A nanobody against an EthD family reductase

The target is an EthD family reductase from Haliea sp. SAOS-164, possibly a single domain of the protein. Its site combines helices and loops, with acidic side chains beside a patch of aromatic rings.

Target sequence: MKMLAFFRRRADLSPEEFRHYYEAHHAPLALQLFPYLKGYRRNYVRRDQTHRRASGEAFASALDYDVITEITFASPRDYARMQADMADPAIRDRVVADEQCFMDRDATVVLLVEEEPAFPDTTAG

Starting nanobody: QVQLVESGGGLVQAGGSLRLSCAASGSFIIDLRRGWYRQAPGKERELVAAISGDGSTKYADSVKGRFTISRDNAKNTVYLQMNSLKPEDTAVYYCNFRGYVLISGRLRLQDYWGKGTPVTVSS

Modelled complex:
Amino acid sequence: MKMLAFFRRRADLSPEEFRHYYEAHHAPLALQLFPYLKGYRRNYVRRDQTHRRASGEAFASALDYDVITEITFASPRDYARMQADMADPAIRDRVVADEQCFMDRDATVVLLVEEEPAFPDTTAG
Amino acid sequence: QVQLVESGGGLVQAGGSLRLSCAASGSFIIDLRRGWYRQAPGKERELVAAISGDGSTKYADSVKGRFTISRDNAKNTVYLQMNSLKPEDTAVYYCNFRGYVLISGRLRLQDYWGKGTPVTVSS
Repeated sequence: MKMLAFFRRRADLSPEEFRHYYEAHHAPLALQLFPYLKGYRRNYVRRDQTHRRASGEAFASALDYDVITEITFASPRDYARMQADMADPAIRDRVVADEQCFMDRDATVVLLVEEEPAFPDTTAG
Repeated sequence: QVQLVESGGGLVQAGGSLRLSCAASGSFIIDLRRGWYRQAPGKERELVAAISGDGSTKYADSVKGRFTISRDNAKNTVYLQMNSLKPEDTAVYYCNFRGYVLISGRLRLQDYWGKGTPVTVSS
């Protein structure tokens, strides 16, 4: 099971300040609180590239997120455990307070996704 | 709660060098960025050099290759080594510290500024 979380930086932070806070403070906190996660990957949107629509038109302001975080669970039980832990005020309040330091929480989108398996590798293993 | 004290400014001949220091005191904070800005008479304050909490650096194009920013975490001090100084480097240099401090039990993003240290480069 996989969730995709889309985060926008606080307006008063640069992309570099946002990335530093996330990597140095928020990501370690998340792994401490949710040690059962199978995967926790942060994919930062590149700012030195022009993003384009399929038509070729430049697209700078249509997707205003700084990072797409992949959260992977080994089982539906671990997904349910994270939902239960986020309902616990002792855990939730720590997560929310830390997020308020660096992200625009009103812009946050979290999607539970269905991931299709990779195509089979034809190399004998 | 953070106090910044700059030192090392003064008068120097073109081609010379100066080393600016900025010592910080106060409560523990999360450190996002420290930097040096300068303001010449009649001009807006501009970034000269910055160093992030992870050690990465950024320089204004006008000072690249001549100025070096560094930090000493044990002394809570940031430095600006200024080499090959030019008359156009004449300005008041300001230390800036940007990070989080604890205010009323919450981390608040703050910018602290030093009083400024004058640098004059004569031809």

Numbering runs sequentially along each chain and follows no antibody scheme. Mutations are always in the nanobody, and each variant is built from and compared with the working design, the best so far. However plausible, the structures and binding effects are computed, not measured.

1. Leu32His and Tyr100Arg replace a CDR1 leucine lying against target Glu17 and a CDR3 tyrosine that rests on target Tyr21 and Cys101, hydrogen bonding to the latter's backbone. The variant is predicted to bind far more weakly. It has no reliable bound structure, but more polar side chains may suit these close contacts poorly.

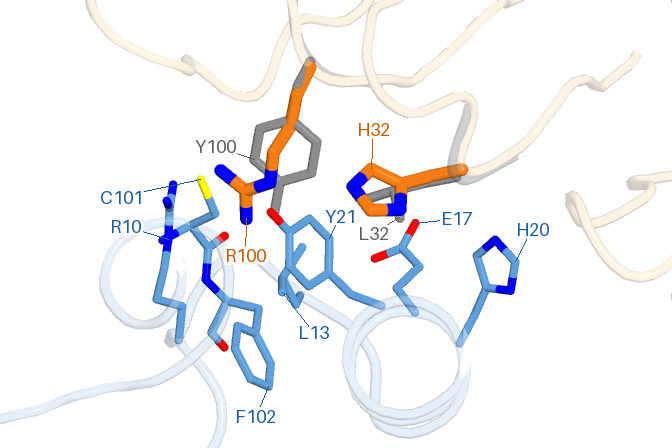
Tyr100Arg and Leu32His, overlaid on the earlier pose near target Glu17, Tyr21 and Cys101, with old side chains gray, new ones orange and target residues blue. Throughout, dashed lines are the polar contacts of just the one model drawn; only those that persist from model to model count as bonds in the text.

2. Leu32His, Gly53His and Leu107Trp alter all three CDRs, where Leu32 meets target Glu17, Gly53 grazes target His20 and Leu107 lies against target Cys101. Computed binding goes down sharply. The nanobody's placement becomes uncertain, perhaps because the added rings crowd the interface.

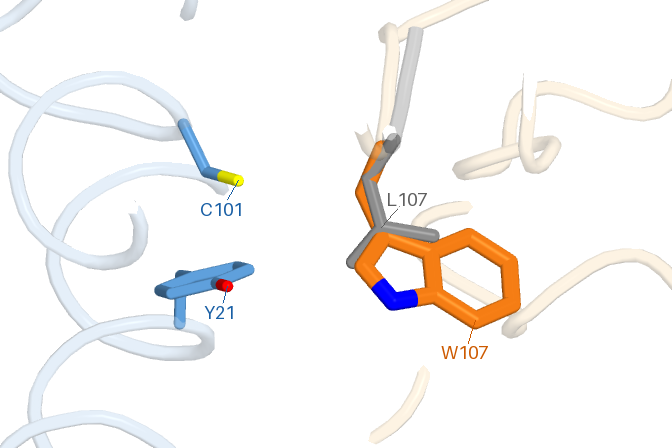
Leu107Trp, overlaid on the earlier pose beside target Tyr21 and Cys101.

3. Ile30Ser changes a residue nestled against target Tyr21 and His25, while Arg98Tyr replaces an arginine that forms a salt bridge with target Glu17 and a hydrogen bond to the backbone of target Asp12. The variant ranks far lower. Its contacts cannot be assigned, though losing nonpolar surface or a complementary charge could be costly.

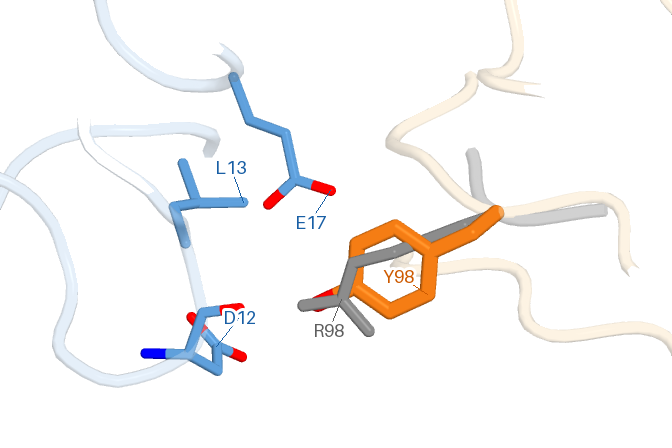
Arg98Tyr, overlaid on the earlier pose near target Asp12, Leu13 and Glu17.

4. Asp31Ser and Leu32Ser shorten neighbouring CDR1 residues, the first brushing target His20 and the second leaning on target Glu17. The pair is expected to hurt greatly. No dependable binding geometry emerges; serine may be too small to fill the leucine's place.

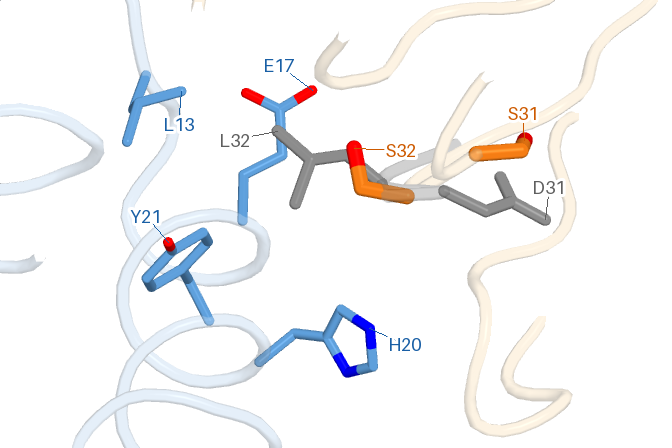
Leu32Ser and Asp31Ser, overlaid on the earlier pose near target Glu17, His20 and Tyr21.

5. Gly53Lys and Leu107Phe change the glycine skimming target His20 and the leucine against target Cys101. Predicted binding is much weaker, and the bound arrangement is unclear. As in variant 2, bulk at either position may be hard to accommodate.

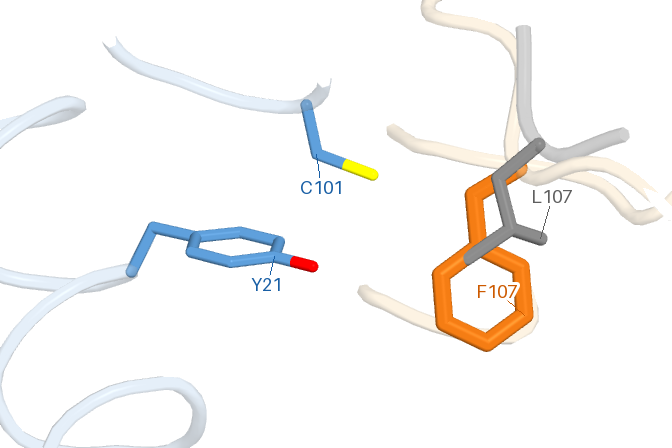
Leu107Phe beside target Tyr21 and Cys101.

6. Ile29Gln, Ser52Asn and Gly53Ala affect residues with little hold on the target: only Gly53 makes a faint contact, with target His20. The modelled interface improves greatly, and this becomes the working design. Ala53 now sits against His20, Asn52 just reaches target Glu16, and Gln29 finds no lasting partner. A methyl group plausibly fills a small gap beside the histidine ring, although the mutations are not separated here.

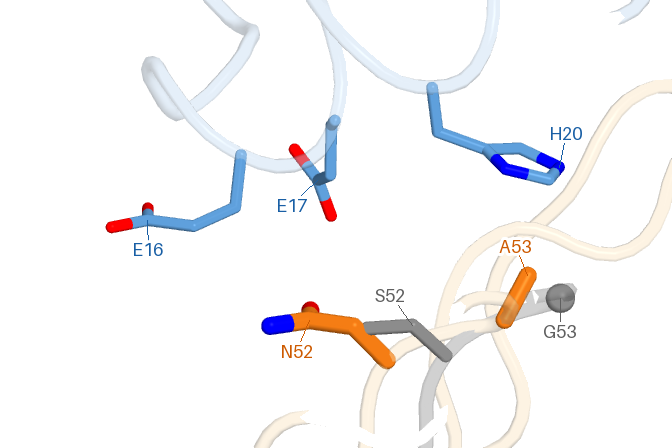
Gly53Ala and Ser52Asn near target Glu16, Glu17 and His20.

7. Ser104Gly and Arg108Gln change CDR3 residues that have no persistent contact with the target. Computed binding is essentially unchanged, and the working design stays. The replacements also make no regular contact, which probably explains the tolerance.

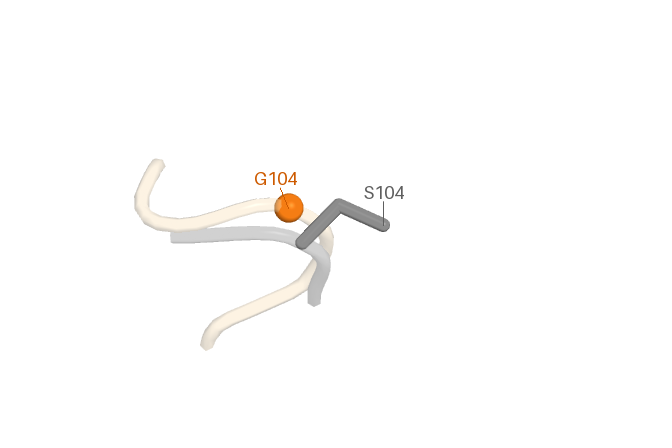
Ser104Gly, with no target residue close enough to draw.

8. Asn52His, Ala53Pro and Arg98Val replace, respectively, the light contact with target Glu16, the methyl against target His20 and the polar links to target Asp12 and Glu17. The variant ranks much lower and cannot be placed reliably. Valine cannot reproduce the arginine's bonds, and proline may distort CDR2.

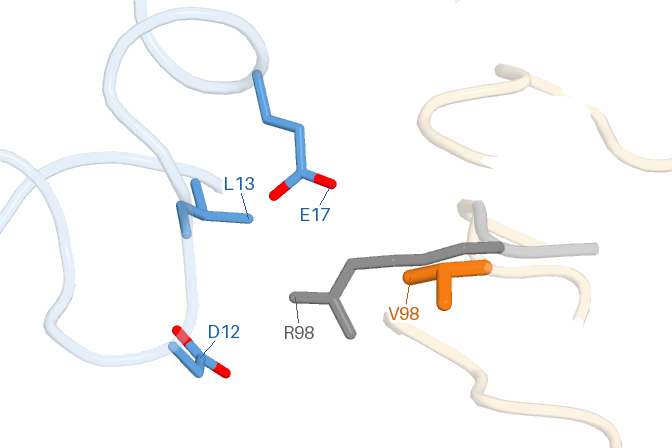
Arg98Val near target Asp12, Leu13 and Glu17.

9. Ile30Arg, Asn52Arg and Arg98Lys alter the residues facing target Tyr21 and His25, target Glu16, and target Asp12 and Glu17, in that order. Computed binding falls steeply, leaving no trustworthy structure. Added positive charge is evidently not enough near these acidic residues. Arginine may fit the aromatic patch badly, and lysine lacks the branched hydrogen-bonding head of Arg98.

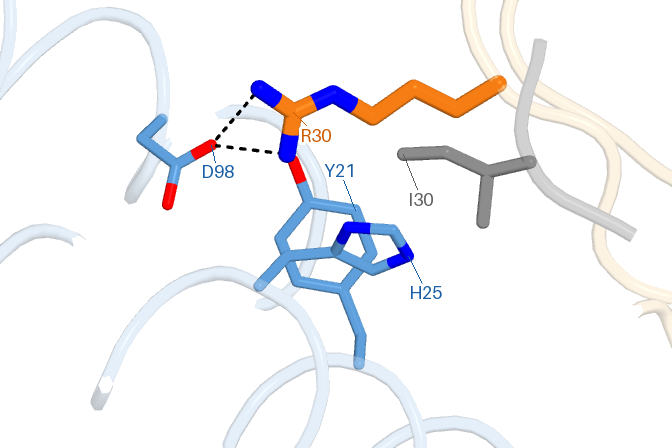
Ile30Arg near target Tyr21, His25 and Asp98.

10. Arg33Ser replaces a CDR1 arginine salt-bridged to target Glu17, and Leu107Asp the leucine resting on target Cys101. The modelled interface deteriorates severely. Ser33 offers Glu17 a hydrogen bond, while Asp107 scarcely reaches Cys101. The likely costs are the lost charge pairing and a carboxylate in place of a nonpolar contact.

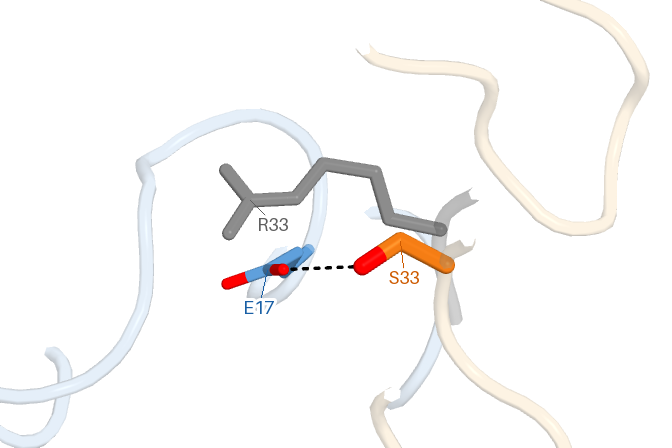
Arg33Ser beside target Glu17.

11. Asn52Lys and Arg98Gln change the asparagine at the edge of target Glu16 and the arginine bonded to target Asp12 and Glu17. This variant is predicted to bind much more weakly, and its orientation is unresolved. Neutral glutamine cannot form a salt bridge, and a charge at position 52 appears to be no substitute.

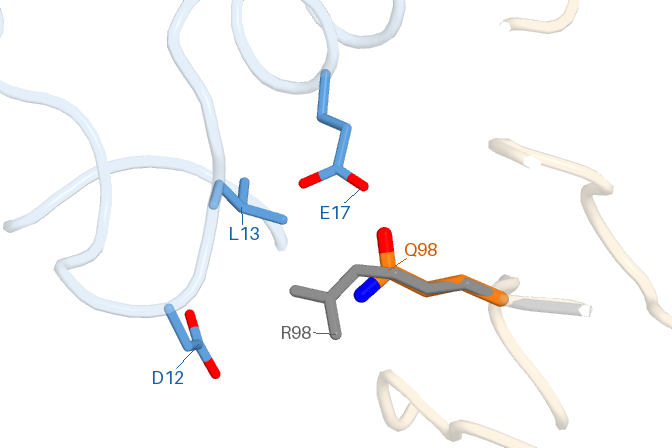
Arg98Gln, overlaid on the earlier pose near target Asp12, Leu13 and Glu17.

12. Ile30Val trims the side chain against target Tyr21 and His25, and Arg108Gln changes one with no regular partner. Computed binding goes up, and both enter the working design. Val30 keeps the ring contacts and Gln108 stays free. Nanobody Leu107 now also meets Tyr21 and His25, and nanobody Asp31 gains a backbone hydrogen bond with target His20. Since Arg108Gln was part of the neutral variant 7, valine is the likelier contributor, perhaps by letting the loops settle closer, but it is not tested alone.

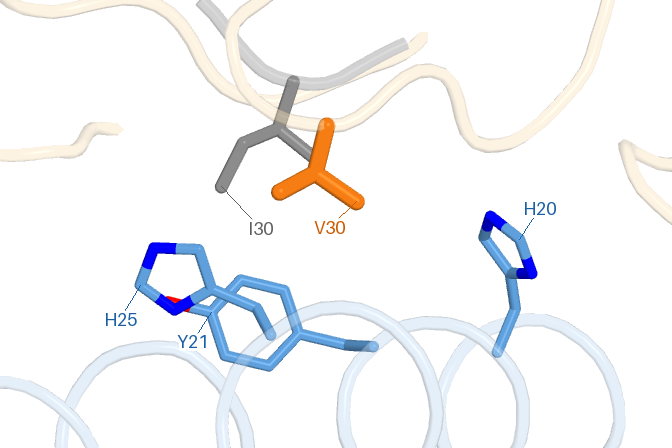
Ile30Val near target His20, Tyr21 and His25.

13. Val30Ile and Leu107Pro change the residues sharing target Tyr21 and His25, while Asn52Ser changes the one grazing target Glu16. The combination is expected to hurt badly. Ile30 retains the rings, but Pro107 lies against target Cys101 instead, and Ser52 disengages. Nanobody Leu109 gains contact with target Asp12, yet target His20 loses both the Asp31 hydrogen bond and its close fit with Ala53, suggesting a shift across the interface.

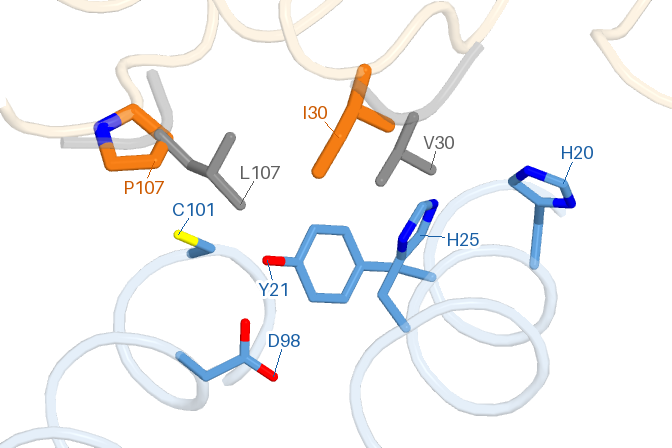
Val30Ile and Leu107Pro near target His20, Tyr21, His25 and Cys101.

14. Asn52Ser and Ala53Gly restore the original CDR2, replacing the residues beside target Glu16 and His20. The variant ranks far lower. Ser52 has no stable partner, Gly53 only skims His20, and nanobody Leu107 leaves target Tyr21 and His25. Because Gln29 remains, this supports the CDR2 pair as a source of the gain in variant 6, possibly by seating the whole nanobody.

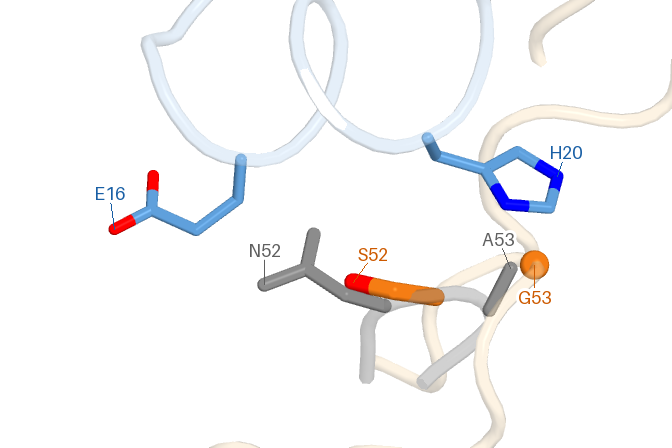
Ala53Gly and Asn52Ser near target Glu16 and His20.

15. Asp31Glu lengthens the residue joined to target His20 by a backbone hydrogen bond, and Leu102Glu puts a charge at a CDR3 position without sustained target contact. The variant is predicted to bind more tightly and becomes the working design. Glu31 keeps the bond and Glu102 gains no partner, so the contacts do not explain the improvement.

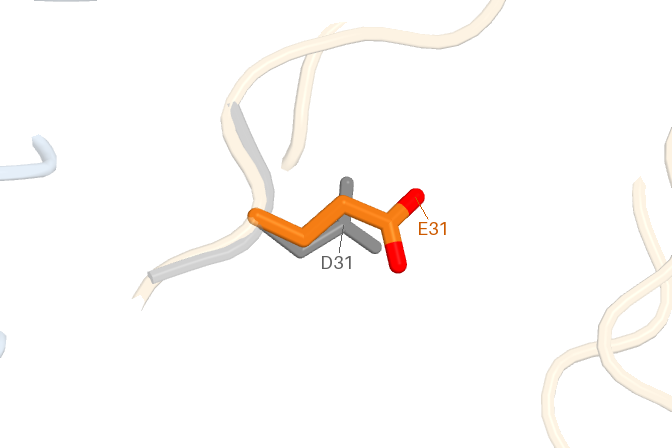
Asp31Glu, with no target residue close enough to draw.

16. Val30Leu and Asn52Ser replace the valine against target Tyr21 and His25 and the asparagine brushing target Glu16. Computed binding goes down. Leu30 keeps Tyr21 but trades His25 for target His20, and Ser52 loses touch with Glu16. Either the altered fit among the rings or the CDR2 change could be responsible.

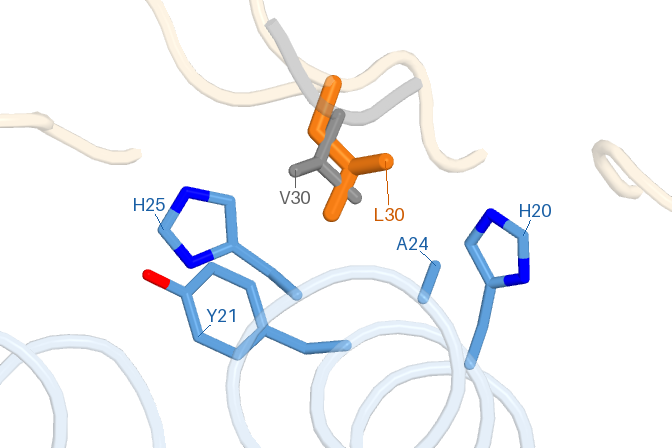
Val30Leu near target His20, Tyr21, Ala24 and His25.

The best design overall is variant 15, which carries Ile29Gln, Ile30Val, Asp31Glu, Ser52Asn, Gly53Ala, Leu102Glu and Arg108Gln. It is predicted to bind far more tightly than the starting nanobody, and its interface is modelled with confidence.

Final nanobody: QVQLVESGGGLVQAGGSLRLSCAASGSFQVELRRGWYRQAPGKERELVAAINADGSTKYADSVKGRFTISRDNAKNTVYLQMNSLKPEDTAVYYCNFRGYVEISGRLQLQDYWGKGTPVTVSS

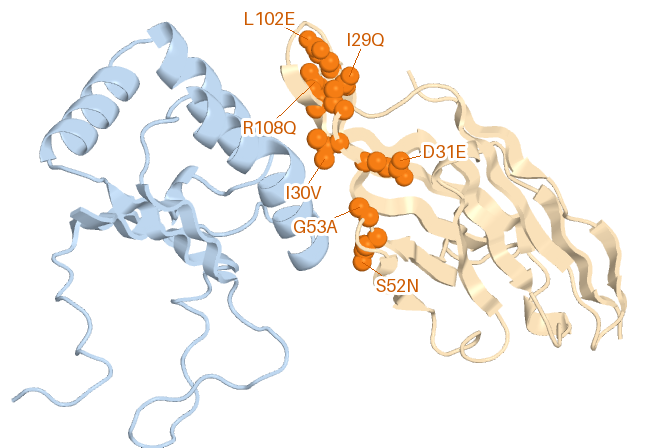
The whole final complex, with the target pale blue, the nanobody pale orange and side chains that differ from the start as orange spheres.

For this target, the predictions favor precisely placed positive charge beside compact nonpolar contacts. Nanobody Arg33 and Arg98 pair with target Glu17, with Leu32 alongside, and Arg98 also bonds to the backbone of target Asp12. Target Tyr21 and His25 take the aliphatic Val30 and Leu107. Nanobody Tyr100 spans target Tyr21 and Cys101, while Arg106, never varied, hydrogen bonds to target Gln100. Target His20 is served by a backbone hydrogen bond with nanobody residue 31 and by the small Ala53, favored together with Asn52.

Because the mutations come in groups, rules for single positions remain inferences. With that caution, the predictions argue against replacing Arg33, Arg98, Leu32 or Tyr100, against polar residues at 30 and bulky ones at 53, and against aromatic, acidic or proline residues at 107. They favor keeping the arginines at the target's acidic patch and fitting modestly sized aliphatic side chains against its rings.